The target was an immunoglobulin subtype domain-containing protein from salmonid fish (Salmonidae): MEAVFGLVLVMLTGVSHATDMVTTCNATHNSSRCSVVLNGTLNLQLMTNASGCELLFKKNLIDGPTLIFSLKRNQVTFRGTSEKRSKFFINNGTLRLTNVERTDSGQYLAEIYDSNGLLLGTRRVQLDIEGK

The starting binder was an antibody Fv: VH: QVQLQQSRAELARPGASVKMSCKASGYNFTRYNIQWVKQRPGQALEWIGYIMIRLDETKNNQKFKDKATLTADKSSSTAYMQLSSLTSDDSAVYYCARGRNRFSYWGQGTTLTVSS VL: DIVLTQSPAILSVTPGDSVSLSCRASQSILSDLHWYQQRSHESPRLLITYTNKLASGIPSRFSGNGSGTDFTLNINSVETEDFGMYFCQQDYDHPYTFGGGTKLEIK

Predicted structure:
């Protein structure tokens, strides 16, 4: 009782504690919009299971789309400055991004293929960063 | 049997535009990407970009951003590449290919000659 | 962009010889390297995927090895149909890039 009540109370009064916040976003649909608090943690689910798939995850920047990570042969490879803050969990198709920064906001595209290059689908994600 | 049949050779003047085609057969055209590649004599192959046919969305090599426009017509199972503002550097053989990251099926190529 | 450097530029051999063609990447590309053959007046043909996996229909006299930055295509007992150009290609990052090629010609 007290632990459950304490959790409810913290949520009502502690909304400004961004570093404690974990946001789970279901992005298994074609288009999704997700909000995550600055310095918080995002769990972005792109697929229910990514095993055996190939995946390209890109961010739209002024200079064009930039590859964030790829999945090939069940091997995840990250690029760029977010590498240290990022993990991808193949078995539930989820990207975890910790210590979210203002510059993480924007539009993302996942391209999902089978091992033979058949396009299975895409995921468009608008990520908004809240708070300060 | 997967086949990619490309349009015939083109002769163009500097400053013109050309649109070449790649007709697919033997597979479901909308389910696979079409890649485009440039080959000049004595030089390395250059990746131009691809089109995701089902979504009508493209990714171009930044080098070709303002040079090549990739499109497709799902009803005729045909992909197109338009090259604009032609110069002599655009003289090459252009290939279409099927694949995401490795190119298993290639068209026979379309030769473009740009001469004054 | 990731630069792929192939050597030698030209390799002159007699049918029956065994040869190795080199491809070096400007940075690690793990095993994300593919090999193509292009005979005169033909389109490229995929030979090897992911460093060492033979593509469908390719004779076993072709093989590949390497990792990271250094890759090799081997042709055991060259046949007359093997003469032509050979290219490596990486898919580690965009833009995809190709090597400059090695011409395998009859001595």
């Amino acid at each position: 009782m007290e632990a459950v009540f304490g959790l409810v109370l913290v949520m009502l009064t502690g909304v400004s504690h961004a570093t404690d916040m974990v946001t789970t976003c279901n992005a298994t649909h074609n288009s999704s919009r997700c909000s995550v608090v600055l310095n918080g943690t995002l769990n972005l689910q792109l697929m229910t299971n990514a095993s055996g798939c190939e995946l390209l995850f890109k961010k739209n920047l002024i200079d064009g789309p930039t590859l964030i990570f790829s999945l090939k042969r069940n091997q995840v490879t990250f690029r760029g400055t977010s590498e240290k803050r990022s993990k991808f969990f193949i078995n539930n198709g989820t990207l975890r991004l910790t210590n979210v920064e203002r510059t993480d906001s924007g539009q993302y595209l996942a391209e999902i293929y089978d091992s033979n290059g058949l396009l299975l689908g895409t995921r468009r994600v608008q990520l908004d960063i809240e708070g300060k | 049997q997967v086949q990619l049949q490309q349009s015939r050779a083109e002769l163009a003047r500097p400053g013109a535009s050309v649109k070449m085609s790649c007709k697919a057969s033997g597979y479901n055209f909308t389910r696979y990407n079409i890649q485009w590649v440039k080959q000049r004599p004595g030089q390395a192959l250059e990746w131009i970009g691809y089109i995701m046919i089902r979504l009508d969305e493209t990714k171009n090599n930044q080098k070709f951003k303002d040079k090549a426009t990739l499109t497709a017509d799902k009803s005729s199972s045909t992909a197109y590449m338009q090259l604009s503002s032609l110069t002599s550097d655009d003289s090459a053989v252009y290939y279409c290919a099927r694949g995401r990251n490795r190119f298993s099926y290639w068209g026979q190529g379309t030769t473009l000659t740009v001469s004054s | 962009d990731i630069v792929l450097t192939q050597s030698p530029a030209i390799l002159s051999v007699t049918p029956g010889d065994s040869v190795s063609l080199s491809c070096r990447a400007s940075q690690s590309i793990l095993s994300d390297l593919h090999w193509y053959q292009q005979r005169s007046h033909e389109s490229p043909r995929l030979l090897i995927t992911y460093t060492n996996k033979l593509a469908s229909g390719i004779p076993s006299r072709f093989s590949g090895n390497g990792s990271g930055t250094d890759f090799t295509l081997n042709i055991n007992s060259v046949e007359t149909e093997d003469f032509g150009m050979y290219f490596c290609q990486q898919d580690y990052d965009h833009p995809y890039t190709f090597g400059g090629g090695t011409k395998l010609e009859i001595k």

The target site combined charged strand residues (Glu54, Lys72, Arg79, Glu111), the ring of Tyr113, and loops bearing Arg73 and Ser115 through Leu119. Numbering is sequential along each chain, and residues not marked VH or VL belong to the target. All structures and binding effects here were computed, and none was measured.

## Variant 1: VL Y50D

VL Tyr50 rested against Arg73. Replacing it with aspartate was predicted to be harmless. VL Asp50 formed salt bridges with Lys72 and Arg73, but VL Asp91 lost its backbone hydrogen bond to Lys72, so gains and losses may have cancelled. The mutation was not kept.

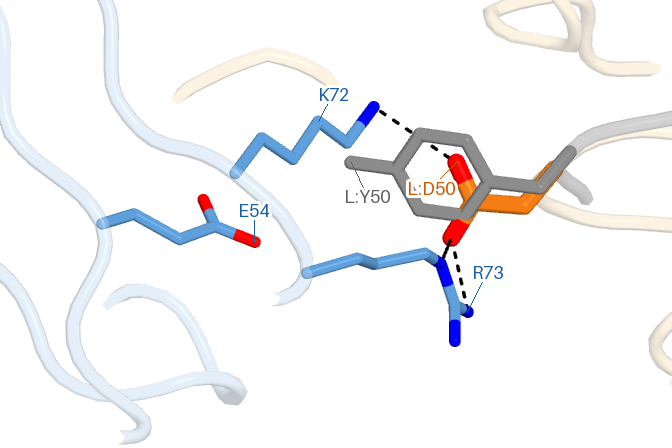
VL Y50D near Glu54, Lys72 and Arg73, with the old side chain gray, the new one orange and target residues blue. Here and below, any dashes link polar atoms that lie close in one sampled model; the text follows the consensus of the predictions, so the two can differ.

## Variant 2: VL D91W and Y92V

VL Asp91 held Lys72 by a salt bridge and a backbone hydrogen bond, while VL Tyr92 touched Thr77 and bonded through its backbone to Arg79. The pair was expected to reduce affinity sharply. No reliable binding mode emerged, and either the lost charge or the altered shapes could have been responsible.

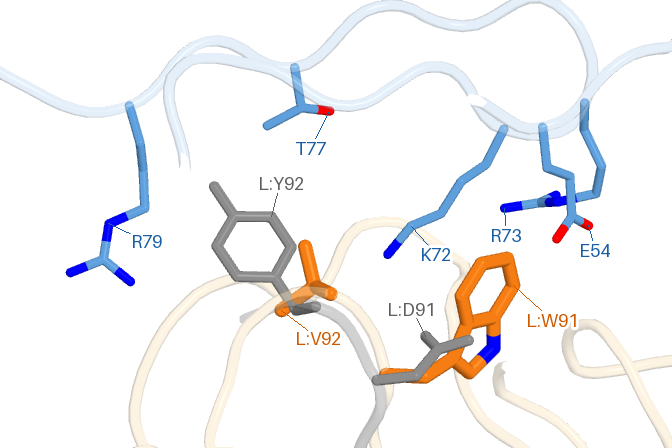
VL D91W and Y92V with Glu54, Lys72, Arg73, Thr77 and Arg79.

## Variant 3: VH M52R

VH Met52 lay against Glu111 and Leu119. Arginine here was predicted to be very harmful, leaving the complex uncertain. Despite the nearby glutamate, a long, charged side chain probably fitted poorly in this partly hydrophobic spot.

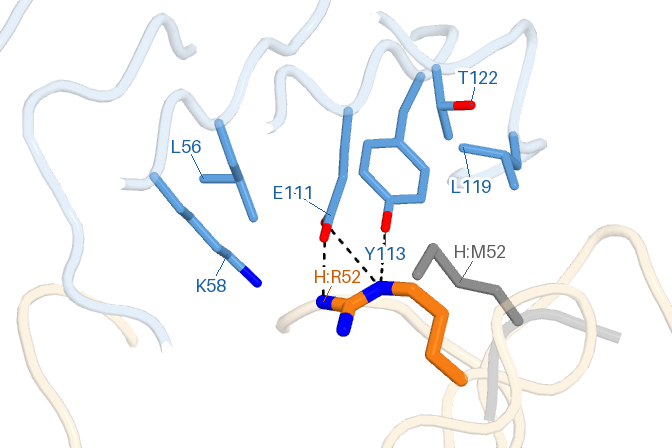
VH M52R among Leu56, Lys58, Glu111, Tyr113, Leu119 and Thr122.

## Variant 4: VH R31L and VL D32Q

VH Arg31 contacted Leu118 and shared a backbone hydrogen bond with Leu119, and VL Asp32 paired with Lys72 and Arg73. Affinity was expected to stay about the same. However, the Fv docked differently: VH Leu31 had no consistent contact, while VL Gln32 touched Leu56 and hydrogen-bonded to Lys58. The new arrangement may have compensated for the lost interactions. The current lead remained the starting Fv.

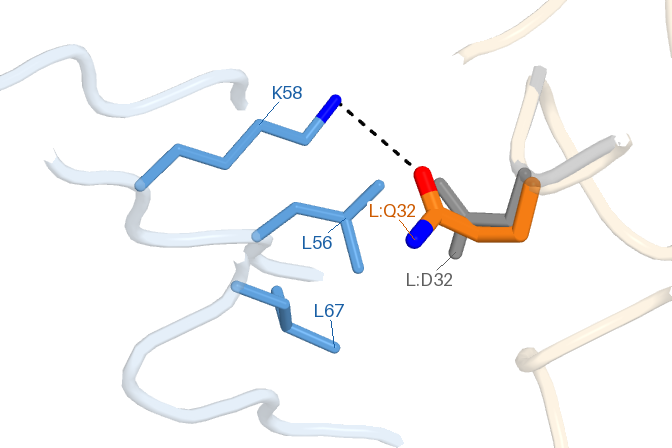
VL D32Q with Leu56, Lys58 and Leu67, the old binder superimposed on the new pose.

## Variant 5: VL D93S

VL Asp93 formed a salt bridge with Arg79. Serine was predicted to be helpful, and this variant became the current lead. VL Ser93 made no lasting contact, but VH Arg54 now reached Leu119 and VL Ser31 reached Arg73. VH Tyr50 lost its hydrogen bond to Glu111, and VL Tyr92 left Thr77. These shifts did not clearly explain the gain.

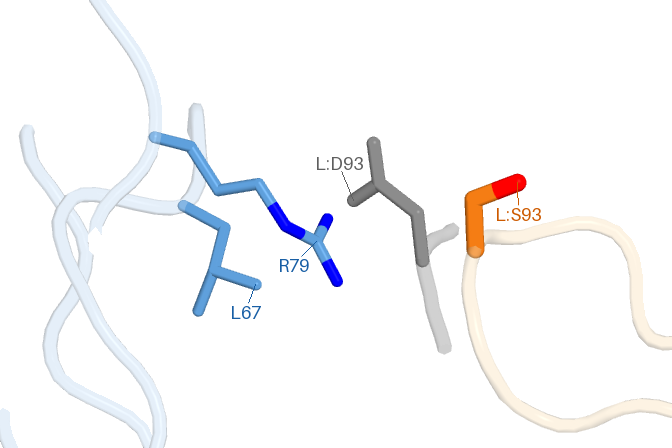
VL D93S beside Leu67 and Arg79.

## Variant 6: VL S31T

VL Ser31 sat against Arg73. The change to threonine was expected to reduce affinity. VL Thr31 only grazed Arg73, suggesting that its extra methyl group hindered a close approach.

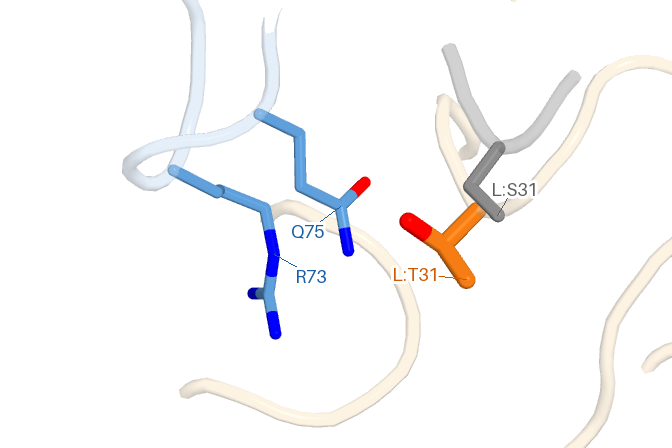
VL S31T beside Arg73 and Gln75.

## Variant 7: VH R54G

VH Arg54 leaned on Leu119. Glycine was predicted to be strongly harmful, and the Fv could not be placed with confidence. Removing the side chain probably cost that packing and may have loosened CDR-H2.

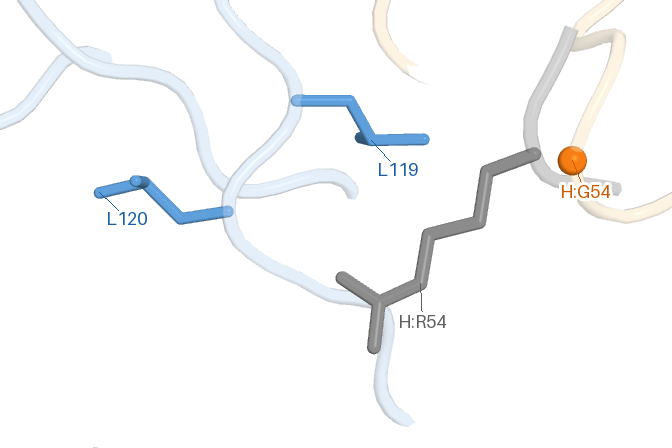
VH R54G next to Leu119 and Leu120.

## Variant 8: VH R102Y

In the current lead, VH Arg102 formed a salt bridge with Glu54 and a hydrogen bond to the Ser115 backbone. Tyrosine was expected to reduce affinity greatly. No dependable complex resulted, plausibly because a neutral ring could replace neither the charge nor arginine's hydrogen-bonding geometry.

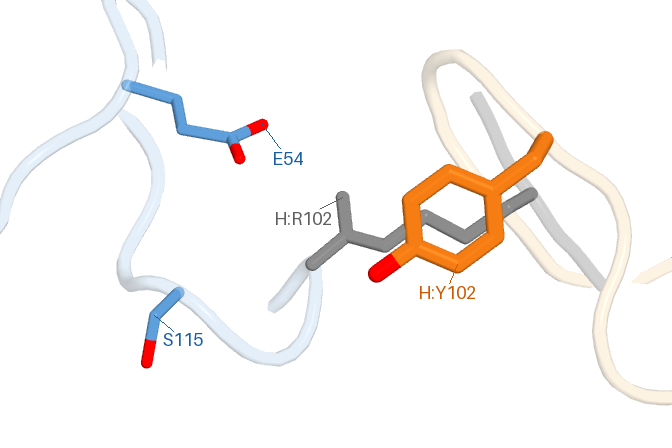
VH R102Y with Glu54 and Ser115.

## Variant 9: VH N33S and L55A

VH Asn33 hydrogen-bonded to Tyr113, and VH Leu55 covered Thr122. Shortening both was predicted to be very harmful. The binding mode became uncertain, perhaps because the smaller side chains left gaps, though their separate effects were unknown.

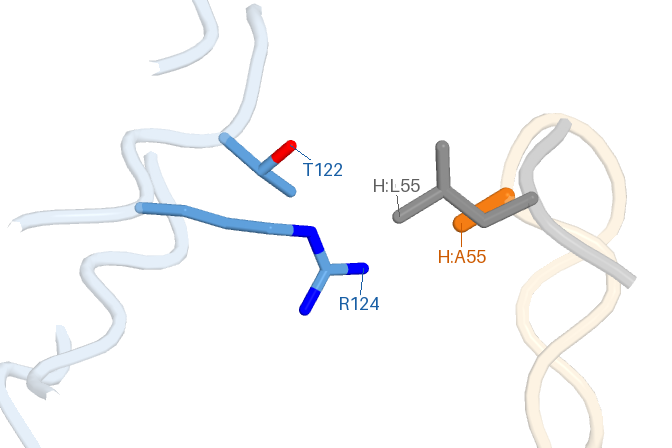
VH L55A near Thr122 and Arg124, the variant superimposed on the earlier design's pose.

## Variant 10: VL D32W

VL Asp32 bridged to both Lys72 and Arg73. With tryptophan, a steep reduction in affinity was expected, and no convincing pose was found. Bulk probably mattered alongside the lost charge, since the smaller glutamine had been tolerated, albeit with a second mutation and a different pose.

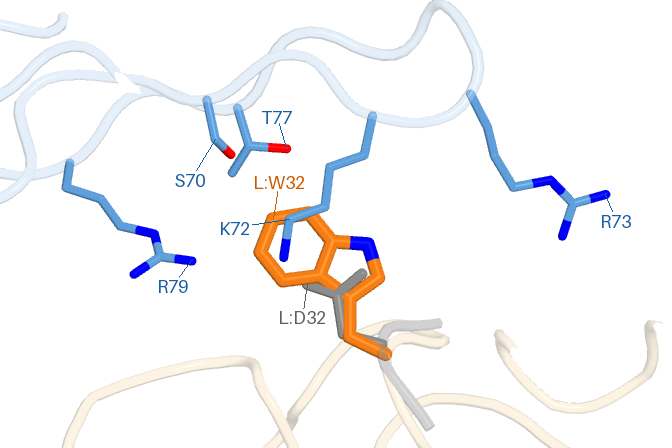
VL D32W among Ser70, Lys72, Arg73, Thr77 and Arg79.

## Variant 11: VH Y32R

VH Tyr32 lay across Gly117 and Leu118. Arginine was predicted to do substantial harm, leaving no well-defined complex. A flat ring likely covered this nonpolar stretch of loop better than a flexible, charged chain could.

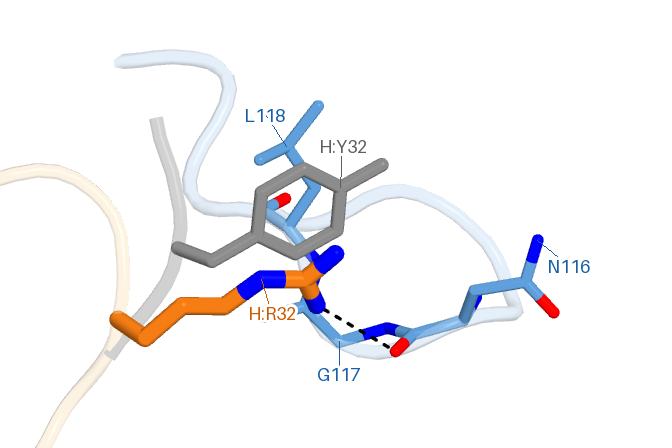
VH Y32R beside Asn116, Gly117 and Leu118.

## Variant 12: VH R100K and VL Y92R

VH Arg100 paired with Glu54 and pressed against Tyr113, close to the like-charged Lys72. VL Tyr92 contacted Arg79 through packing and a backbone hydrogen bond. Together, the mutations were expected to reduce affinity severely, and the pose was unresolved. Lysine lacks arginine's flat tip, and VL Arg92 might have repelled Arg79, but neither was tested alone.

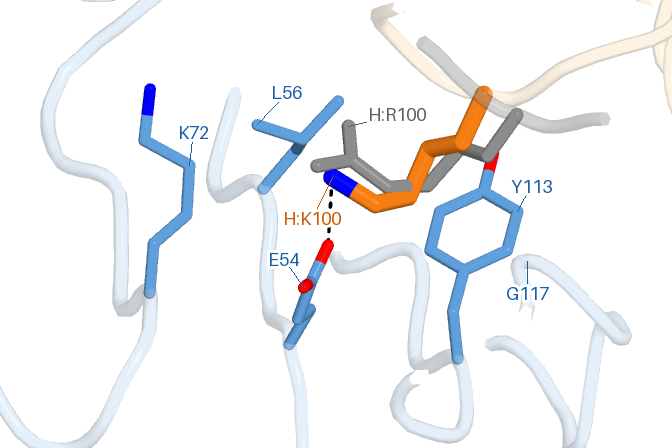
VH R100K with Glu54, Leu56, Lys72, Tyr113 and Gly117.

## Variant 13: VH R54E

VH Arg54 was still in contact with Leu119. Glutamate was expected to enhance affinity, and the mutation joined VL D93S in the current lead. VH Glu54 kept the Leu119 contact, which glycine could not have offered. No new interaction explained the gain, although a negative charge may have suited the site's many basic residues.

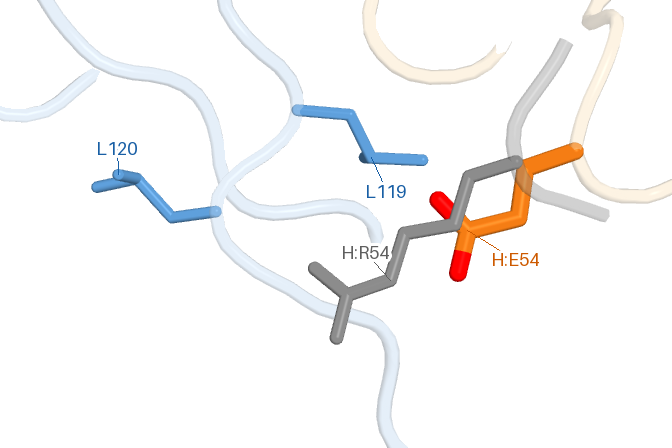
VH R54E next to Leu119 and Leu120.

## Variant 14: VH N33H and R100L

VH Asn33 hydrogen-bonded to Tyr113, while VH Arg100 touched that ring and formed a salt bridge with the target's Glu54. This combination was predicted to be harmful. VH His33 kept the hydrogen bond and added packing on Tyr113. VH Leu100 touched both old partners without the salt bridge, a plausible cost even though VH Asn101 gained a hydrogen bond to the same glutamate. VH Met52 also lost contact with Glu111.

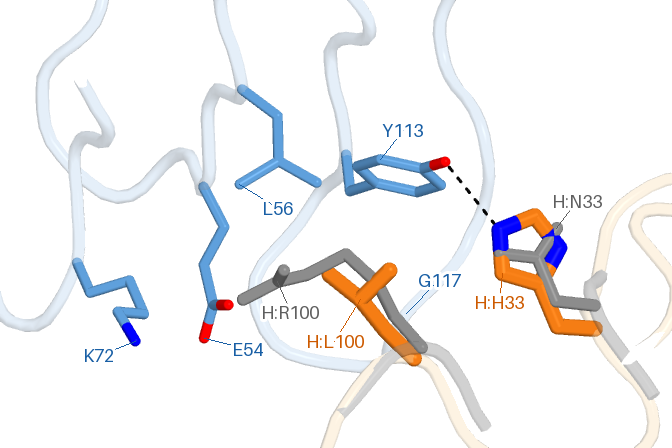
VH R100L and N33H with Glu54, Leu56, Lys72, Tyr113 and Gly117.

## Variant 15: VH N33H and M52L

VH Asn33 bonded to Tyr113, and VH Met52 rested on Glu111 and Leu119. The pair was expected to enhance affinity, so this variant became the current lead. VH His33 packed against Tyr113, which VH Leu52 only brushed. VH Leu55 gained contacts with Glu111 and Leu119, and VH Glu57 switched its salt bridge from Arg124 to Lys58. This repacking may explain the gain, but neither mutation could be credited alone.

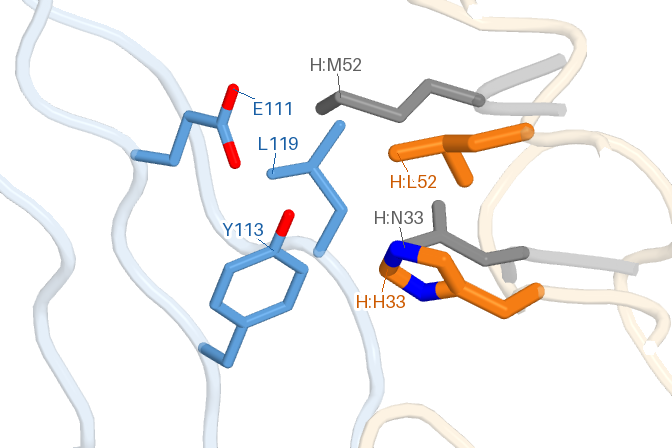
VH M52L and N33H with Glu111, Tyr113 and Leu119.

## The resulting design

The best design carried VH N33H, M52L and R54E with VL D93S, and its predicted affinity was far better than that of the starting Fv: VH: QVQLQQSRAELARPGASVKMSCKASGYNFTRYHIQWVKQRPGQALEWIGYILIELDETKNNQKFKDKATLTADKSSSTAYMQLSSLTSDDSAVYYCARGRNRFSYWGQGTTLTVSS VL: DIVLTQSPAILSVTPGDSVSLSCRASQSILSDLHWYQQRSHESPRLLITYTNKLASGIPSRFSGNGSGTDFTLNINSVETEDFGMYFCQQDYSHPYTFGGGTKLEIK

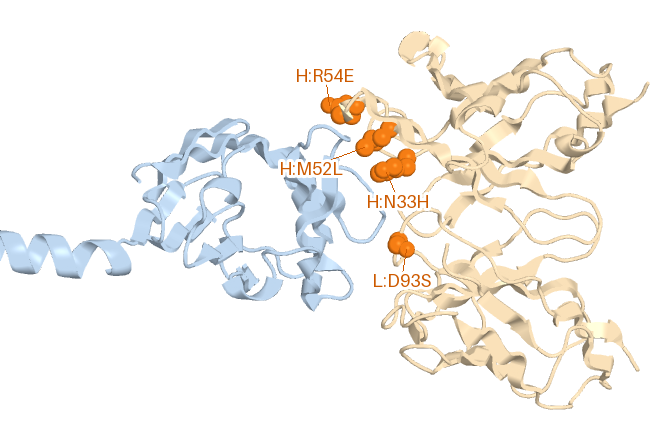
The whole final complex, with the target pale blue, the binder pale orange and the changed side chains as orange spheres.

Against this target, the predictions favored matching charges around Glu54, Lys72 and Arg73. VH Arg100 and Arg102 paired with the target's glutamate, and VL Asp32 and Asp91 met the basic patch. Beside them, the preferred residues were a small serine at VL 31 and a tyrosine at VL 92, against Arg79. A salt bridge from VL 93 to Arg79 was dispensable.

Around Tyr113 and the Gly117–Leu119 loop, the predictions favored close packing: tyrosine at VH 32, leucine at VH 55, glutamate at VH 54, and histidine at VH 33 together with leucine at VH 52. They disfavored arginine at VH 32 or 52, glycine at VH 54, threonine at VL 31 and tryptophan at VL 32, as well as every variant that replaced either CDR-H3 arginine.